# A nanobody against a Bacillota multidrug transporter

The target is a protein from Bacillota annotated as a multidrug transporter, possibly a single domain of it: MAEYEFKEKDWKLFRAKIGGWQEAYMEKLLEEYKEILSEDIPASKRFWKLEKKIREDQKNPGVLIDDMRRSTMLVNLYSLIGWQVISLEDLSDFSEDLQKKVAWFTGR

The starting binder is a nanobody (VHH): QVQLQESGGGLVQAGGSLRLSCAVSGITVDSRNMYWYRQAPGKQRELVAIIVRGGMILYADSAKGRFTISRDNTKNTVYLQMDNLKPEDTAVYYCNAYVKGTDYWGQGTQVTVSS

This is the structural model for those sequences.
């Protein structure tokens, strides 16, 4: 397999798309939170269940990416696919080399 | 303050195994990506393995199938198990974390694989 060579256009596209991907993913999380708040259990249990859920969700790259650099773009893309925040189809506008590299790592 | 300390390097014959440890303080190892890099003499530092904050693991092609990254959250330690070592694996191995815009590196541990 040919090694991916970094392309600035892929980086610019990643920076342009990541905000929208995270917003869409967090909309899904907000629906899950509404369901927690609607459970037929005491208010205190709903409160602490929600707090735990939000704390765990911060580990998800659809919520938070704390290493957003050119050198980490591929790692972040792999993570976003692995957490099902995005799919390979979401990469269709990226360079073919990047698409092949990400598909190879996720498919093995 | 964030500190990383690698250990477990040494001299080993080809085909052998080593387990590297990275003791971490100032952050928790499950709160961000943790990285192993290596640098052979005269070469650029290269990525070996990543454990992503959420638990996903990625390996460089040269490490795939032979190296295993893991973490122990109770000891706040990251490990690199290296099996079937080859002379080409000879390098200084570094643990790394990127925290709030700053790279933190350990001092490195030397791995030497003799033929």
């Amino acid at each position: 397999m040919a090694e991916y060579e970094f392309k600035e256009k892929d980086w610019k596209l990643f920076r342009a798309k990541i905000g929208g991907w995270q917003e869409a993913y967090m909309e899904k999380l907000l629906e899950e939170y509404k369901e927690i708040l609607s459970e037929d259990i005491p208010a205190s249990k709903r409160f602490w269940k929600l707090e735990k859920k939000i704390r765990e969700d911060q580990k998800n790259p659809g919520v938070l990416i704390d290493d957003m650099r050119r050198s980490t773009m591929l790692v972040n893309l792999y993570s976003l696919i692995g957490w099902q925040v995005i799919s390979l189809e979401d990469l269709s506008d990226f360079s073919e080399d990047l698409q092949k590299k990400v598909a190879w790592f996720t498919g093995r | 303050q964030v500190q990383l300390q690698e250990s477990g390097g040494g001299l080993v014959q080809a085909g052998g195994s080593l387990r590297l440890s990275c003791a971490v303080s100032g952050i928790t190892v499950d709160s961000r990506n943790m990285y192993w890099y290596r640098q052979a003499p005269g070469k650029q530092r290269e990525l070996v393995a990543i454990i992503v904050r959420g638990g996903m693991i990625l390996y460089a092609d040269s490490a795939k199938g032979r190296f295993t990254i893991s973490r122990d959250n109770t000891k706040n330690t990251v490990y690199l198990q290296m099996d079937n070592l080859k002379p080409e694996d000879t390098a200084v191995y570094y643990c790394n974390a990127y925290v709030k815009g700053t790279d933190y590196w350990g001092q490195g541990t030397q791995v030497t694989v003799s033929s």

The site combines helical surface with a charged loop. In the starting model, the binder's I50, M56 and L58, all in CDR2, cover a helical patch formed by the target's V75, Y78, S79 and G82. Binder R53 hydrogen-bonds to the backbone of target Q58 and L64. In CDR1, D30 and R32 form salt bridges with target K59 and D66, and Y35 hydrogen-bonds to target D67. In CDR3, Y98 rests against target D67 and R69, and D103 pairs with that same arginine.

Residues are numbered sequentially along each chain, without an antibody numbering scheme, and every mutation is in the binder. All structures and binding outcomes here are computed, and none is measured.

## CDR1 and CDR2 across the site

Trial 1 models R32K together with Y59L, and the pair appears to leave binding unaffected. Binder R32 starts in a salt bridge with target D66, while Y59 in CDR2 has no stable contact. Lysine keeps the charge and leucine replaces an aromatic ring, but the variant cannot be placed reliably, so their contacts are unknown. The starting design remains the running best.

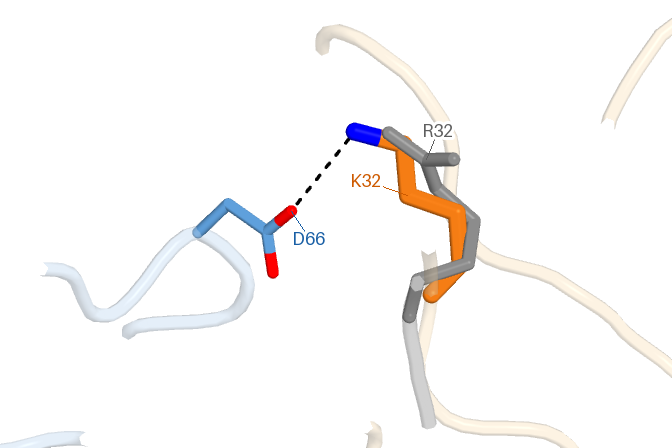
R32K is shown near target D66, with the old side chain gray, the new one orange and target residues blue. Each close-up shows one of several predicted models, with close polar atoms joined by dashes; some don't hold up in repeat predictions, and the text doesn't count them.

Should the binder carry R53H and G54F, as in trial 2, its affinity is predicted to fall. Histidine lacks the reach with which R53 bonds to the target backbone at Q58 and L64. Phenylalanine adds bulk where G54 only grazes target K59 and W83. Either could be responsible, and no dependable pose emerges to separate them. Both are dropped.

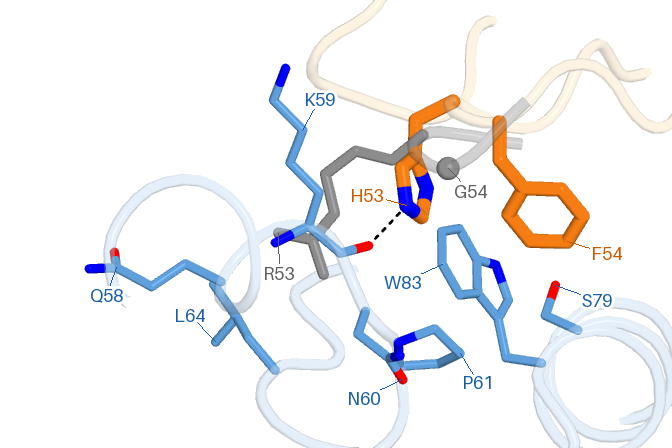
R53H and G54F are shown with target Q58, K59, N60, P61, L64, S79 and W83.

In trial 3, the computed verdict on S31G with M56D is reduced binding. Binder S31 only brushes target D66, whereas M56 lies against target Y78, S79 and G82. A carboxylate is plausibly a poor match for that uncharged patch, although glycine might also loosen CDR1. The variant's position is uncertain, and neither mutation is kept.

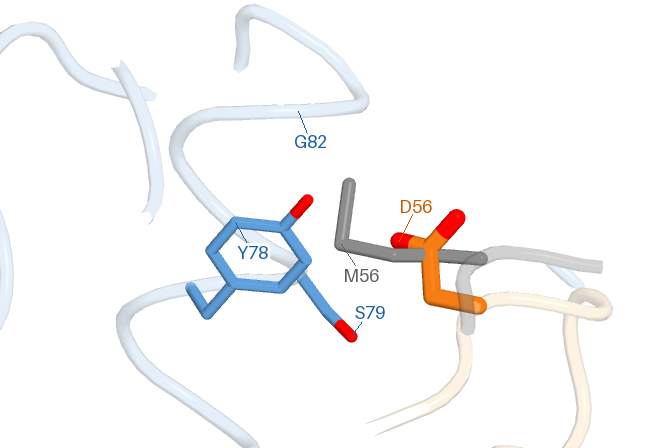
M56D is shown with target Y78, S79 and G82.

The predicted outcome of N33T with V52W, in trial 4, is a large gain in binding. Binder N33 makes only a glancing contact with target D67, but T33 hydrogen-bonds to target D66 through both backbone and side chain. V52 hardly reaches the helical patch, while the broad indole of W52 spreads over target V75, Y78 and S79.

The interface also extends: binder M56 meets target W83, the backbone of Y59 bonds to target R108, and framework residue D61 settles against target W104. The salt bridge from binder D30 to target K59 is lost. This trial cannot divide the credit between the two mutations, and both enter the running best.

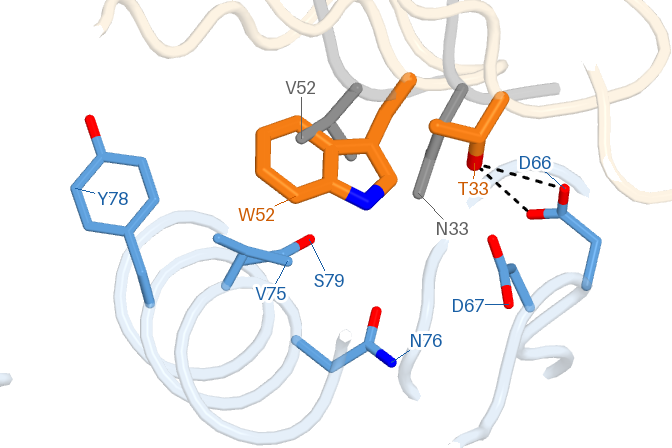
V52W and N33T are shown with target D66, D67, V75, N76, Y78 and S79.

For the I57K variant of trial 5, the modeled interface binds no differently. Both side chains make only marginal contact with target Y78, which suggests that this CDR2 position is too peripheral for the added charge to matter. I57 stays.

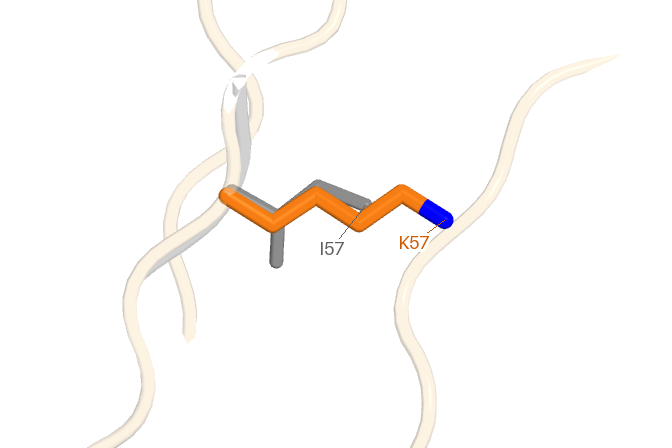
I57K is shown with no target residue near enough to be drawn.

In trial 6, R32K on its own is expected to improve binding. Lysine still lies against target D66 but gives up the arginine's salt bridge, while binder D30 regains its salt bridge to target K59. The slimmer side chain may let CDR1 settle more favorably. The same mutation brings no gain in trial 1, where it accompanies Y59L and precedes T33 and W52, so its value seems to depend on context. K32 is carried forward.

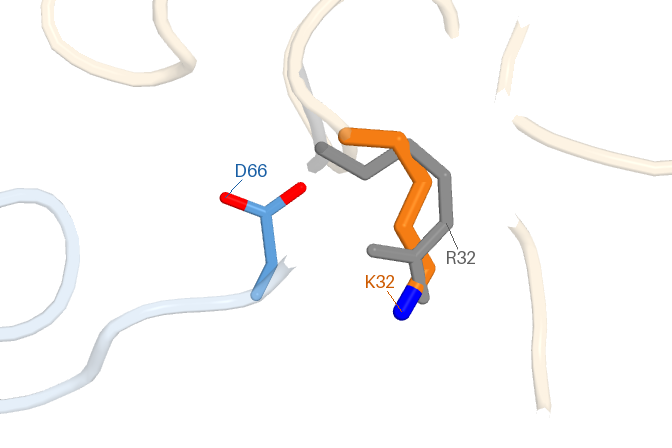
R32K is shown beside target D66.

## The helical patch and the charged loop

Trial 7 models W52T, which appears to impair binding severely. Of the tryptophan's partners on the target, V75, Y78 and S79, threonine retains only V75. New contacts form from binder D30, Y35 and M56, but R53 loses its contact with target K59, its bond to the L64 backbone and a salt bridge it makes with D66 in the running best. The large ring therefore seems both to cover the patch and to help position its neighbor. W52 is retained.

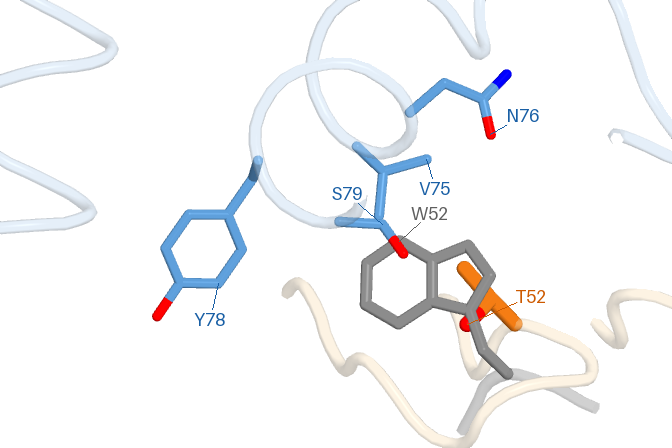
W52T is shown with target V75, N76, Y78 and S79.

Should the binder carry Y98N, as in trial 8, its predicted affinity falls steeply. Tyrosine lays a flat ring against target D67 and R69, and such rings pair well with arginine. Asparagine probably offers too little surface, though the variant has no trustworthy pose to confirm this. Y98 stays.

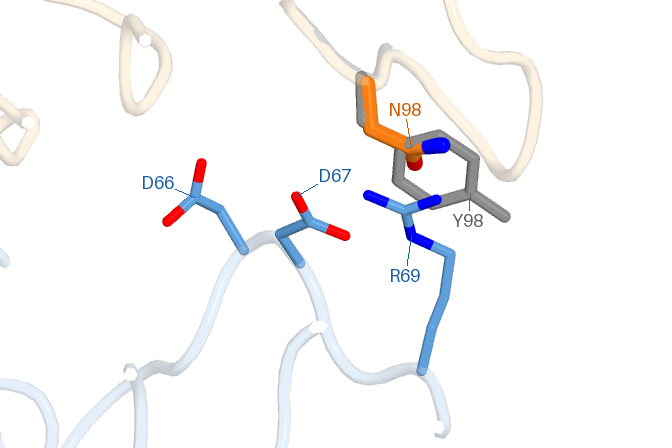
Y98N is shown with target D66, D67 and R69.

In trial 9, the modeled verdict on R53Y is greatly reduced binding. Binder R53 donates hydrogen bonds to the backbone of target Q58 and L64, lies along K59 and neutralizes D66. A rigid, uncharged tyrosine is unlikely to do all of this, and the complex is no longer modeled with confidence. The mutation is discarded.

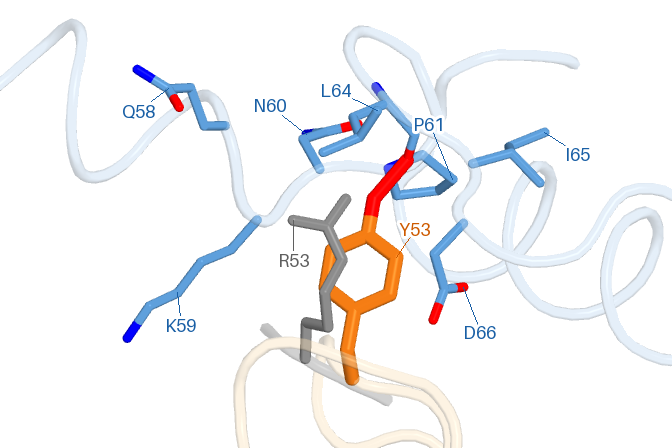
R53Y is shown with target Q58, K59, N60, P61, L64, I65 and D66.

The computed outcome of Y35L, in trial 10, is a large loss of binding. The tyrosine hydrogen-bonds to target D67, and leucine has no hydroxyl to offer the carboxylate. Losing that bond is a likely cause, but the ring goes too, and the variant's placement is unresolved. Y35 is kept.

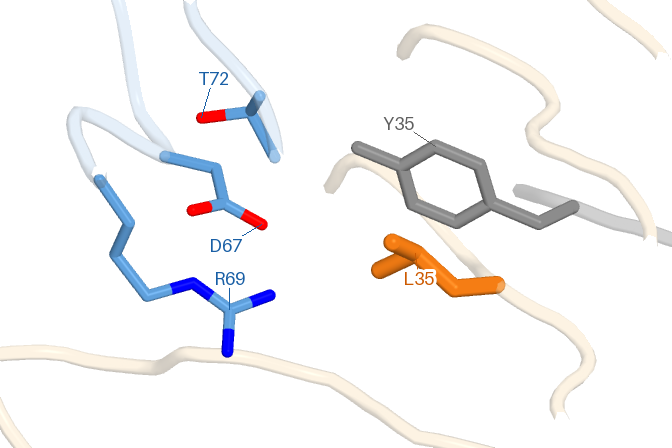
Y35L is shown with target D67, R69 and T72.

For the T33N variant of trial 11, the interface is predicted to bind far worse, and no clear binding mode emerges. This reversion isolates one half of trial 4 and shows that the running best relies on T33. Asparagine can also form hydrogen bonds, so geometry is the likely difference: threonine's short, branched side chain may hold both hydroxyl and backbone toward target D66. T33 remains.

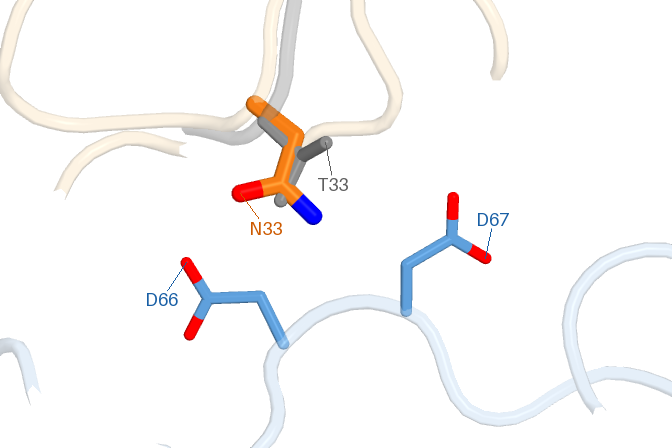
T33N is shown with target D66 and D67.

## The rim at R108 and the CDR2 and CDR3 loops

In trial 12, Y59L alone is expected to improve binding. Binder position 59 bonds to target R108 through its backbone both before and after, so the contacts do not explain the gain. L59 joins the running best, which now holds both mutations that together make no difference to the starting design in trial 1.

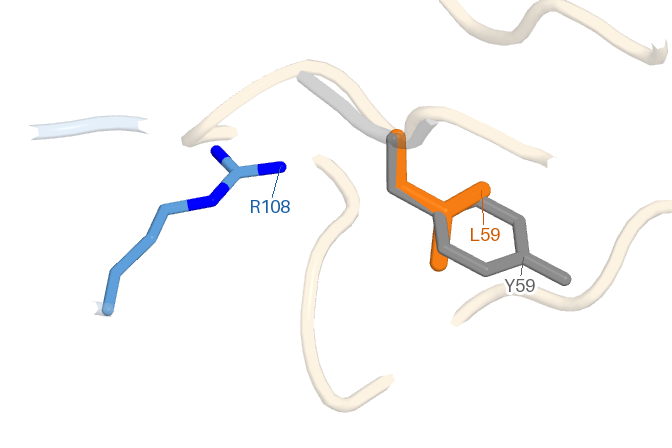
Y59L is shown beside target R108.

Trial 13 models G54E with Y98H, and the pair appears to weaken binding sharply. Where glycine only skims the surface, E54 presses against target K59 and W83 and hydrogen-bonds to S79 and W83. H98 keeps the tyrosine's partners, target D67 and R69, and binder W52 gains a bond to target N76. The richer contacts do not account for the loss. Burying a carboxylate, giving up glycine's flexibility or shrinking the ring at 98 could each carry a cost. Neither mutation is adopted.

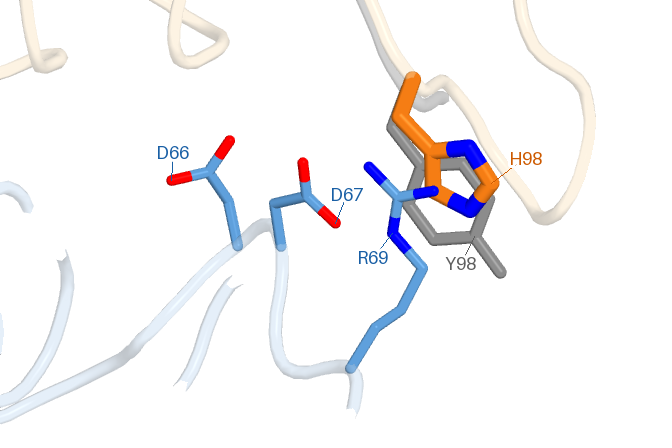
Y98H is shown with target D66, D67 and R69.

Should the binder carry L59T, as in trial 14, its affinity is predicted to hold steady. The backbone bond to target R108 persists, as it does with tyrosine and leucine. A small polar side chain apparently serves about as well as a nonpolar one here, and L59 stays.

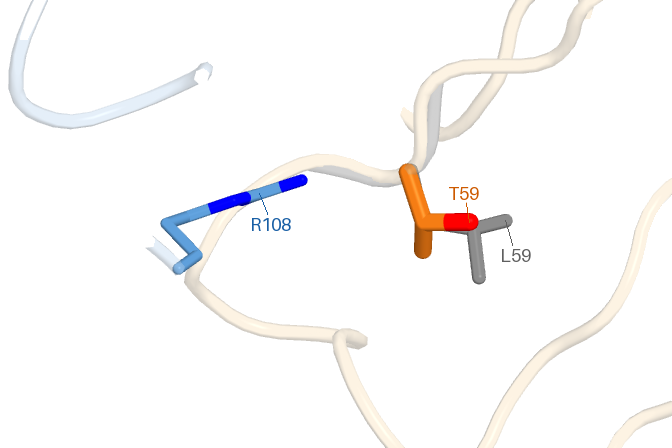
L59T is shown beside target R108.

In trial 15, the computed verdict on G55L with Y98L is much reduced binding. Leucine at 55 adds bulk where glycine just reaches target W83, and leucine at 98 removes the ring lying against target D67 and R69. The variant finds no reliable pose. The result fits trial 8, but G55L may contribute, and both mutations are set aside.

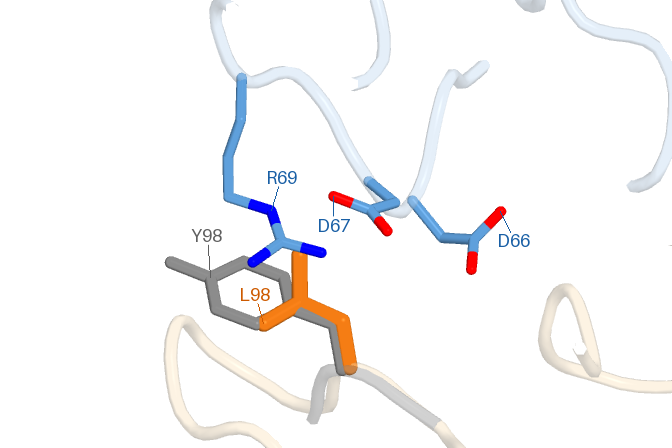
Y98L is shown with target D66, D67 and R69, with the variant overlaid on the earlier design's pose.

The predicted outcome of R53K, in trial 16, is a large loss of binding, with the complex left poorly defined. Lysine preserves the positive charge, so charge alone seems insufficient. Arginine's planar guanidinium can probably bond to the target backbone at Q58 and L64 while pairing with D66, which lysine's single amino group would struggle to match. R53 is retained.

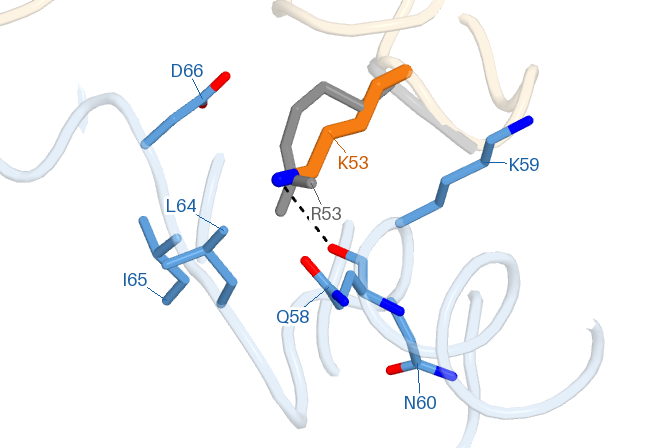
R53K is shown with target Q58, K59, N60, L64, I65 and D66.

## What the target wants from a binder

The best design overall comes from trial 12 and carries R32K, N33T, V52W and Y59L: QVQLQESGGGLVQAGGSLRLSCAVSGITVDSKTMYWYRQAPGKQRELVAIIWRGGMILLADSAKGRFTISRDNTKNTVYLQMDNLKPEDTAVYYCNAYVKGTDYWGQGTQVTVSS

Its interface is modeled with confidence, and it is predicted to bind far better than the starting design.

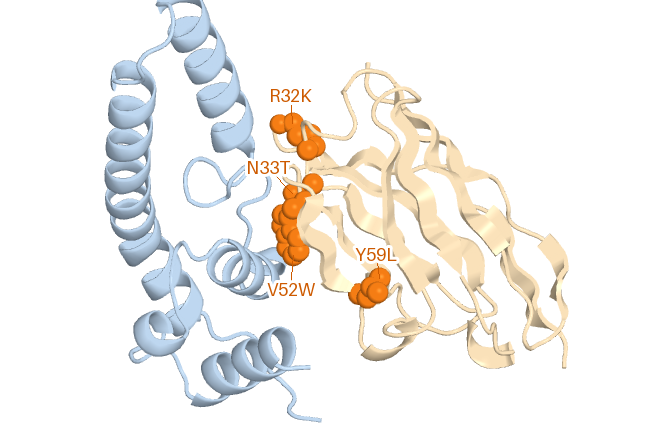
The final complex is shown with the target pale blue, the binder pale orange and the side chains that differ from the start as orange spheres.

On the helical patch of V75, Y78, S79 and W83, the predictions favor a large aromatic side chain at binder position 52, flanked by the nonpolar I50, M56 and L58. Along the charged loop they favor precisely placed polar groups: T33 for target D66, Y35 for D67, and R53 for D66 and the nearby backbone. Target R69 is served by the ring of Y98 and the charge of D103, and target K59 by D30. With T33 and W52 present, lysine is preferred to arginine at 32.

The rim is more tolerant. Binder position 57 accepts lysine, and position 59, which meets target R108 through its backbone, accepts leucine or threonine. Framework residue D61 also pairs with R108, although binder K64 brings a like charge close by, and neither position is tested.

The predictions argue against shrinking W52, replacing Y35 or Y98, returning T33 to asparagine, or exchanging R53 even for lysine. Replacing G54 or G55, or putting an acid at 56, also calls for caution, though these mutations fare poorly only in pairs and are never tried alone.